# Side-chain changes in a minibinder for a Methanomicrobium hydrolase

The site on L-2-amino-thiazoline-4-carboxylic acid hydrolase from Methanomicrobium mixes aromatic and aliphatic side chains with arginines, lysines and carboxylates. A binder had to cover this oily, helical surface without stranding the charges around it.

Target sequence: MQDFDEKKKAEIRWNIAADFANYMPVVFDEEFRKISAGRCDAKIKEAESKIFSEAAKREKKYALSLNMPVDTAYDVAKTHEFLSSAIFGSEMKLEITKERNDSARITVKSCPLLKTSLERGTDIRITAESCSVYSKTAVKSLNPKYVLVQQKSMCNMDGECELLVIKK

Starting 86-residue minibinder: MDPDEIIDKIAKVMKKVFDQFKKTLKDIPKGNKDAVKKFIKELKKIREKMKKAREKNEKNVELQIKLDTFIDFLEYAIIMLEAFLE

Computed backbone of the complex, before any changes:
Amino acid sequence: MQDFDEKKKAEIRWNIAADFANYMPVVFDEEFRKISAGRCDAKIKEAESKIFSEAAKREKKYALSLNMPVDTAYDVAKTHEFLSSAIFGSEMKLEITKERNDSARITVKSCPLLKTSLERGTDIRITAESCSVYSKTAVKSLNPKYVLVQQKSMCNMDGECELLVIKK
Amino acid sequence: MDPDEIIDKIAKVMKKVFDQFKKTLKDIPKGNKDAVKKFIKELKKIREKMKKAREKNEKNVELQIKLDTFIDFLEYAIIMLEAFLE
């Protein structure tokens, strides 16, 4: 049994780890670009893409371990929403809407990656690329019957992100 | 060991790594390649310890997620530091 003090301590520890997950694509990107003076931008992009792709593939492992559903577009979207929140923290909030023809819409109004990028003054386009690599790879890994398509992006000046999970 | 104690110890290690990473990045323009190589070796040792902890706790999904996140951080740092050494 956990008392209030134990729940608060667990939340603080969780937030520390989530801060590292949000820090990696923002803080490391910023520091390496400064040191290289632009010389290593292609290598930075390649390394980030590889790391985010591998991280996204692990969502399948976590979903299997937690017995989370992945049979429909709505299932995939909801499972991805939960795992994204577990990795990037509770401020990562995705609203999932079931739509026709076995599809699902993901609406994002609050993104801790974008918030961190704006606070640090980093290049939002790189954050957007990492997010795209991560989210598309995660959906494909959870169930290869589906793909994720970006309709709107806050990183591209839209008021919210809109993503569709649809059959391949 | 208690999963909360494991997370606490790992978080403390990773904060020290992050602070040392920032310090090492400031020393790169000074041309001290030996200091960078030494730090890369430390990062690799910490990575292997984290992988062993992940292996020993494979049924704890929450801890797996945290360890995987920290291992990703270490992998990225190693790749980029090695790239600066050419």

The starting design met the target through its first and third helices. All structures and outcomes here were computed predictions, not laboratory measurements.

## L25W, I79R and M80Q

This candidate ranked far below the starting design and was dropped. Binder L25 had rested against target E31, F32 and I35, M80 against F32 and I44, and I79 had grazed A47. Afterwards, no reliable binding pose emerged. Extra bulk or polarity on this largely nonpolar patch may have been responsible, but the changes could not be separated.

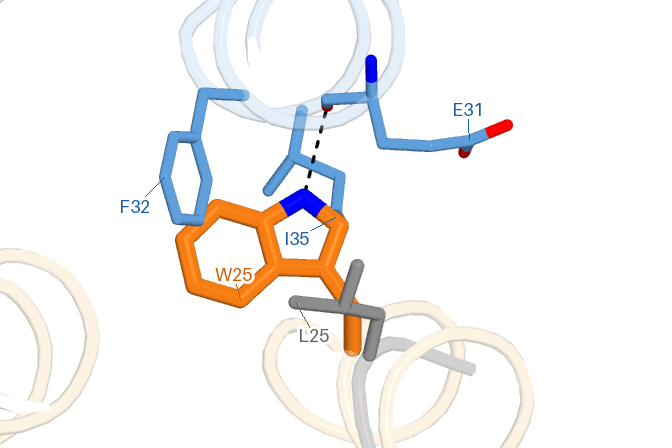
L25W beside target E31, F32 and I35, with the old side chain gray, the new one orange and target residues blue. Each close-up shows one of several predicted models, with close polar atoms joined by dashes; the text counts only contacts that most of the models share.

## F73L

Predicted affinity was essentially unchanged, and F73 stayed. In the binder's third helix, this ring had touched target F20, M24 and F28. Leucine kept M24 and reached P25, suggesting that the aromatic contacts were replaceable.

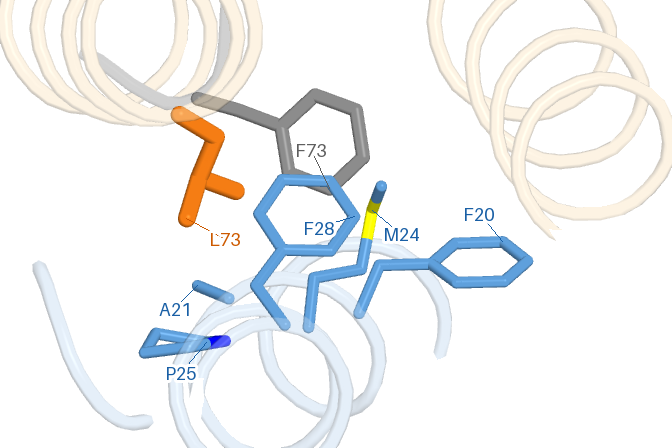
F73L with target F20, M24, P25 and F28.

## E62F

The modelled interaction got stronger, making this the best design so far. The binder's third-helix glutamate had only brushed target W14, whereas phenylalanine settled against L66 and F82. It probably helped by covering nonpolar surface that a carboxylate suited poorly.

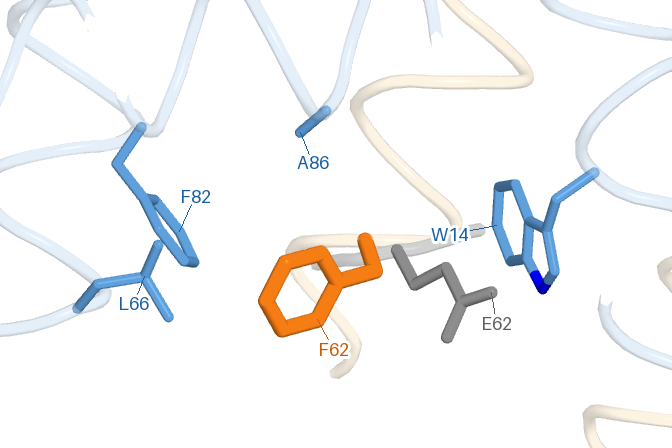
E62F with target W14, L66, F82 and A86.

## F73D

This candidate ranked level with the best design so far and was not kept. Aspartate touched target M24 in place of the ring's F20 and F28. Tolerance of even a small, charged residue implied that binder position 73 contributed little net stabilization.

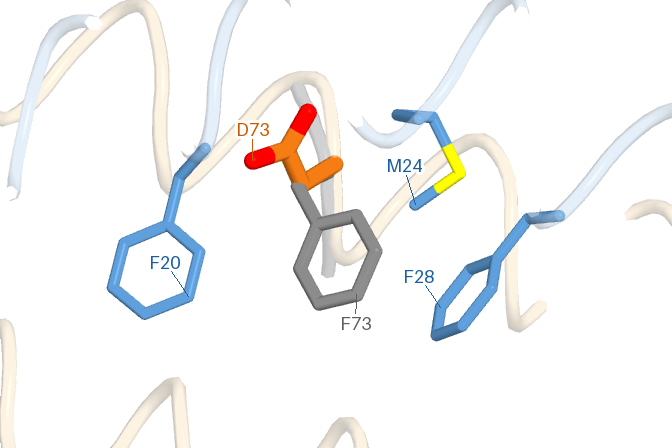
F73D with target F20, M24 and F28.

## I65K

Predicted affinity fell sharply, so isoleucine was retained. From the third helix, binder I65 had nestled against target Y62, A86 and I87; with lysine, the complex could not be modelled with confidence. Burying a charge among those side chains was probably too costly.

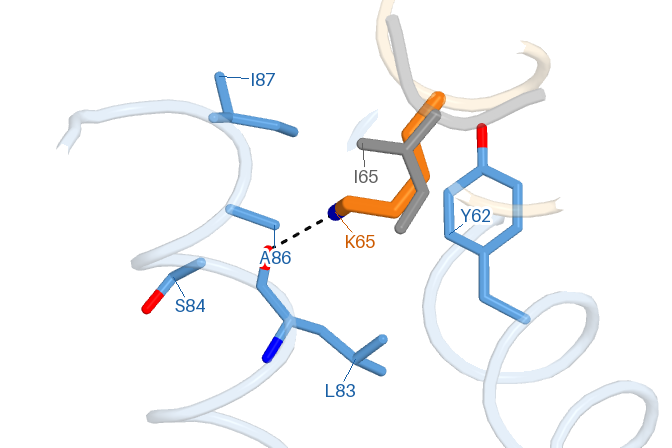
I65K with target Y62, L83, A86 and I87.

## D68Q

The modelled interaction got weaker, and the change was discarded. Binder D68, on the third helix, had formed salt bridges with target R58 and K61 and a hydrogen bond with Y62. Neutral glutamine still lay against R58 but made none of these bonds, which likely explained the decline.

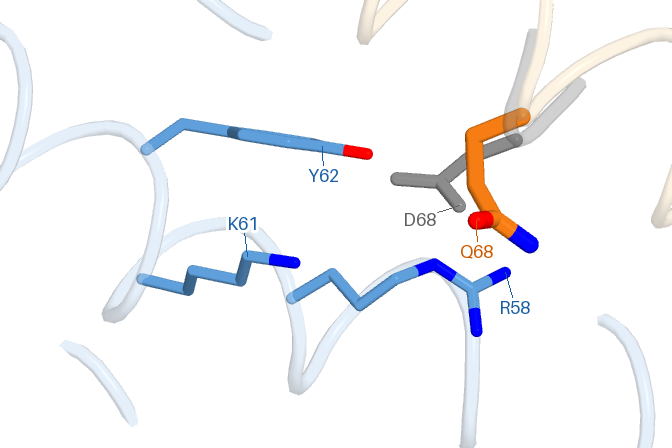
D68Q with target R58, K61 and Y62.

## K66T, F73N and Y76L

Together these third-helix changes left the ranking about the same, and none was adopted. Binder T66 kept target A17 but lost W14 and a hydrogen bond to the A86 backbone. N73 hydrogen-bonded to the F20 backbone. L76 gave up tyrosine's hydrogen bond to E48 and its contacts with M24 and F32, but still touched E48 and I51 and gained P25. Gains may have offset losses.

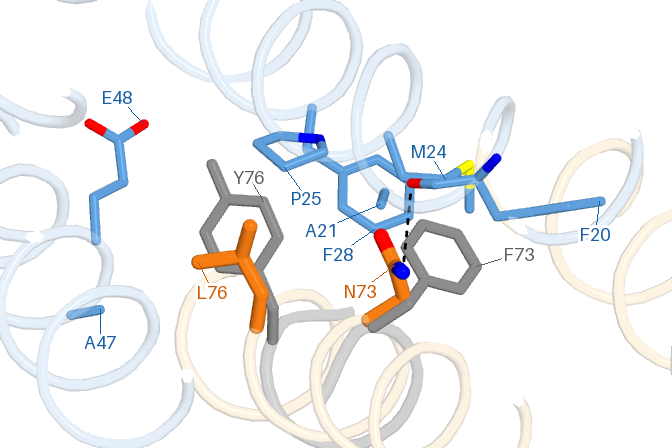
Y76L and F73N with target F20, M24, P25, F28 and E48.

## I7L, D72S and M80N

By the model, this candidate was less likely to bind, and it was set aside. Binder L7 preserved contact with target R13 and W14. S72 traded a salt bridge to R58 for a hydrogen bond and left I51, while N80 kept F32 but lost I44. Either the missing charge pair or the poorer nonpolar packing could have accounted for the drop.

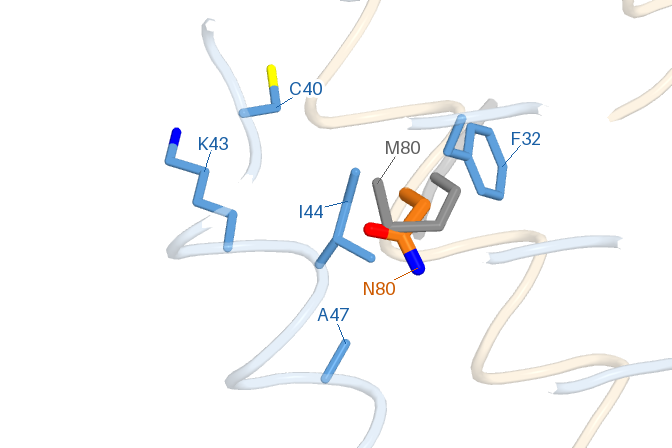
M80N with target F32, C40, I44 and A47.

## F18I

The ranking hardly moved, and phenylalanine remained. Binder F18, on the first helix, had spanned target F20, Y23 and F28, while isoleucine reached only Y23. New contacts elsewhere, including a salt bridge from binder D4 to target R13, may have compensated.

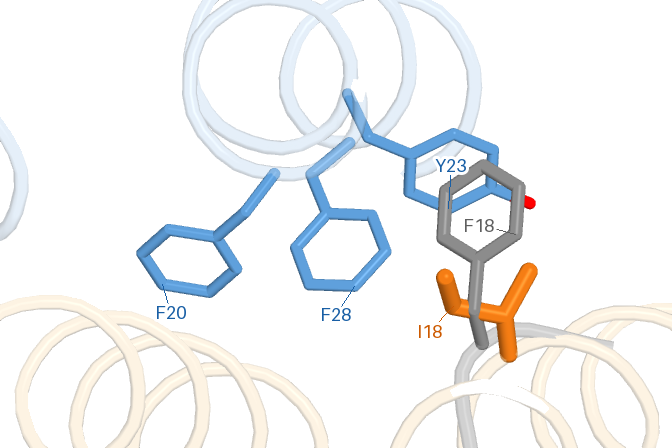
F18I with target F20, Y23 and F28.

## I65V

Valine scored below the best design so far and was rejected. One carbon smaller, it still met target Y62 and I87 but no longer reached A86. Taken with the lysine result, this suggested that binder position 65 needed sufficient size as well as nonpolar character.

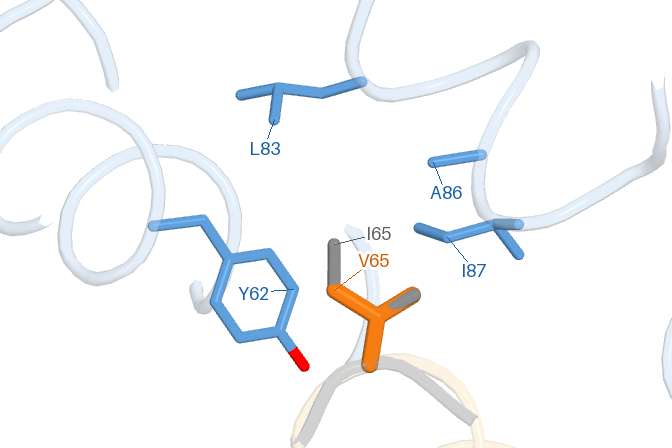
I65V with target Y62, L83, A86 and I87.

## K15L

Predicted affinity held steady, so the change was not carried forward. The binder's first-helix lysine had scarcely reached target F20, and leucine made fuller contact with it. That apparently favorable contact did not explain the flat result.

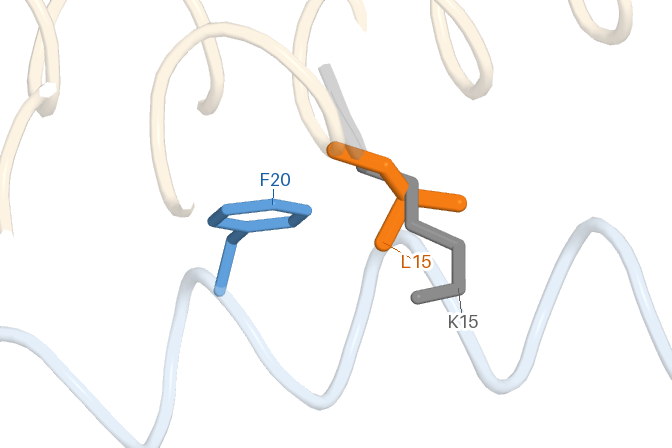
K15L beside target F20.

## K15M, T69R and M80L

This combination ranked higher and became the best design so far. Binder M15 lay against target R13, whose carbon chain can accommodate a nonpolar neighbor. R69 exchanged threonine's contact with A21 for a hydrogen bond to N22 and packing against I87. L80 preserved methionine's contacts with F32 and I44. Arginine's reach was a plausible benefit, but no candidate isolated it.

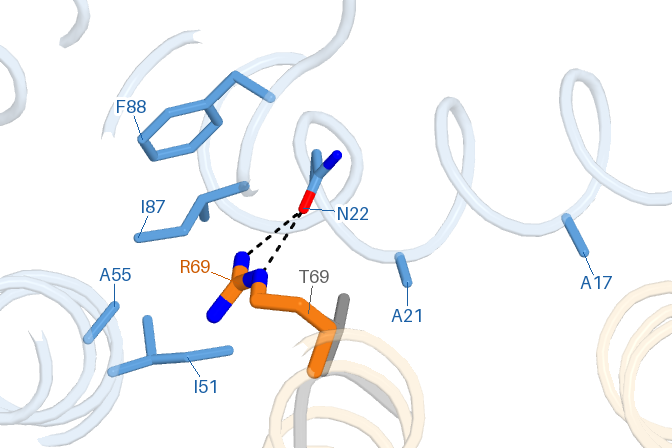
T69R with target A21, N22 and I87.

## F18V, R69K and L80Q

The modelled interaction became much weaker, and all three changes were discarded. Binder V18 held target F20 but lost A17 and A21. K69 kept the N22 hydrogen bond while swapping I87 for A21, and Q80 lost F32. Every candidate with an amide at position 80 had ranked lower, hinting at a nonpolar preference, though always alongside other changes.

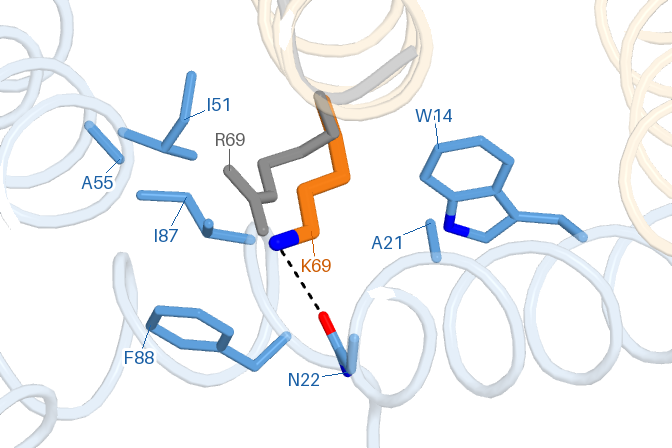
R69K with target A21, N22 and I87.

## I65P, F73Y and Y76F

This candidate scored far below the best design so far and was abandoned. The binder shifted on the target, and P65 lost target A86. Y73 added a hydrogen bond to the A21 backbone, while F76 exchanged M24 and F32 for F28. Proline, which lacks the backbone NH that a helix relies on, was a reasonable but unproven suspect.

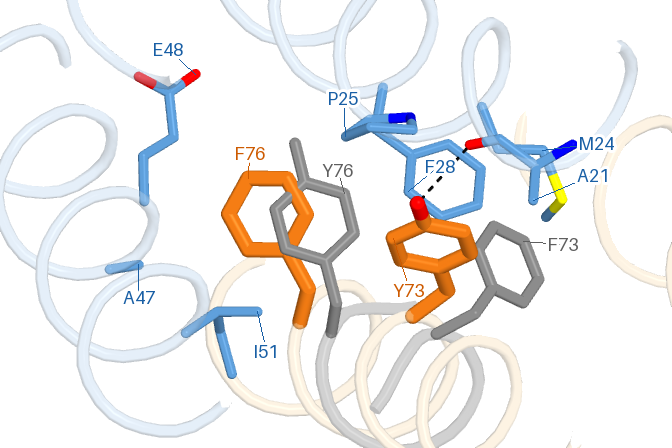
Y76F and F73Y with target A21, M24, P25, F28 and E48.

## M15L, F21I and L80V

The model found this candidate about equally likely to bind, and it was not adopted. Binder L15 added target I16 and A17 to its R13 contact, whereas I21 lost the ring's hold on M24 and F32 and found no stable partner. V80 retained F32 and I44, consistent with that patch accepting several nonpolar shapes.

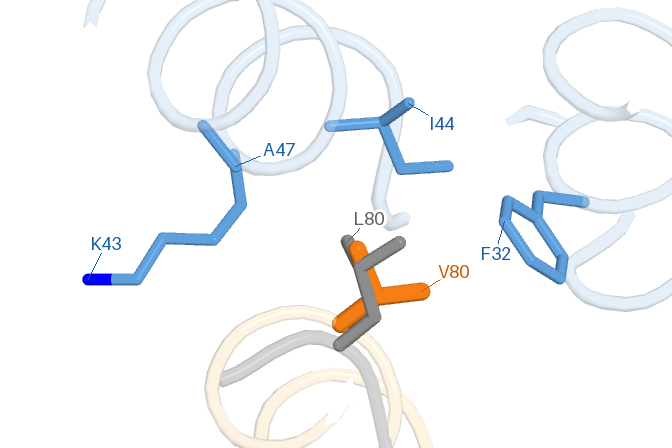
L80V with target F32, K43, I44 and A47.

## I7F

Predicted affinity increased, and the change was kept. Near the start of the binder's first helix, isoleucine had touched target W14; phenylalanine instead lay against R13 and A17. The pose shifted, bringing binder D4 into a salt bridge with R13 and M14 onto F20. An aromatic face suits arginine, although the benefit may also have come from the repositioning.

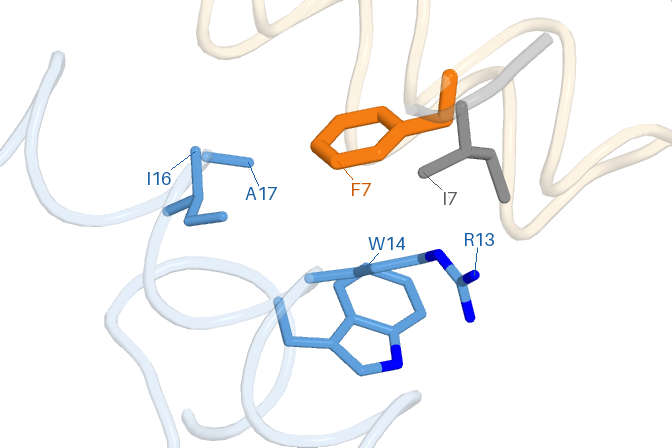
I7F with target R13, W14, I16 and A17.

## The resulting design

The best design overall carried I7F, K15M, E62F, T69R and M80L. It ranked far above the start, with a confidently predicted interface.

Final sequence: MDPDEIFDKIAKVMMKVFDQFKKTLKDIPKGNKDAVKKFIKELKKIREKMKKAREKNEKNVFLQIKLDRFIDFLEYAIILLEAFLE

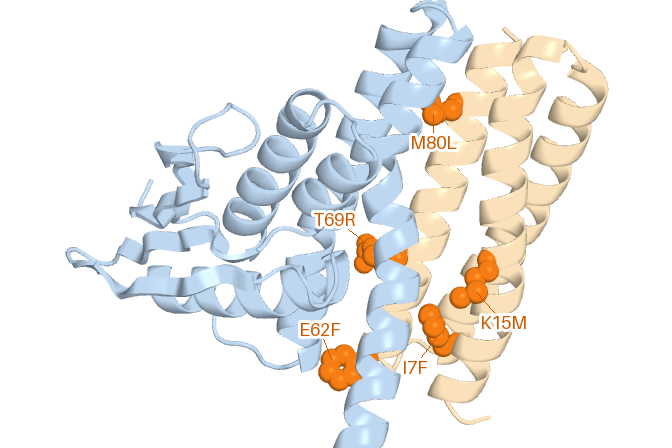
The final complex, with the target pale blue, the binder pale orange and side chains that differ from the start as orange spheres.

## What this target wants from a binder

The clearest preferences lay on the binder's third helix. The predictions favored phenylalanine at 62 against target W14, L66 and F82, isoleucine at 65 beside Y62, and aspartate at 68 pairing with R58 and hydrogen-bonding to Y62. On the first helix, they favored phenylalanine at 7 against R13, which binder D4 and D8 also engaged through salt bridges.

Evidence from combined changes was less certain. It supported a nonpolar residue at binder position 80 over target F32 and I44, arginine at 69 near I87, and retaining D72 opposite R58. Position 73 tolerated both leucine and aspartate, while 15 and 18 each accepted an aliphatic replacement.

The predictions argued against charging or shrinking binder position 65 and against neutralizing 68. More tentatively, they disfavored proline within the third helix and polar amides at 80.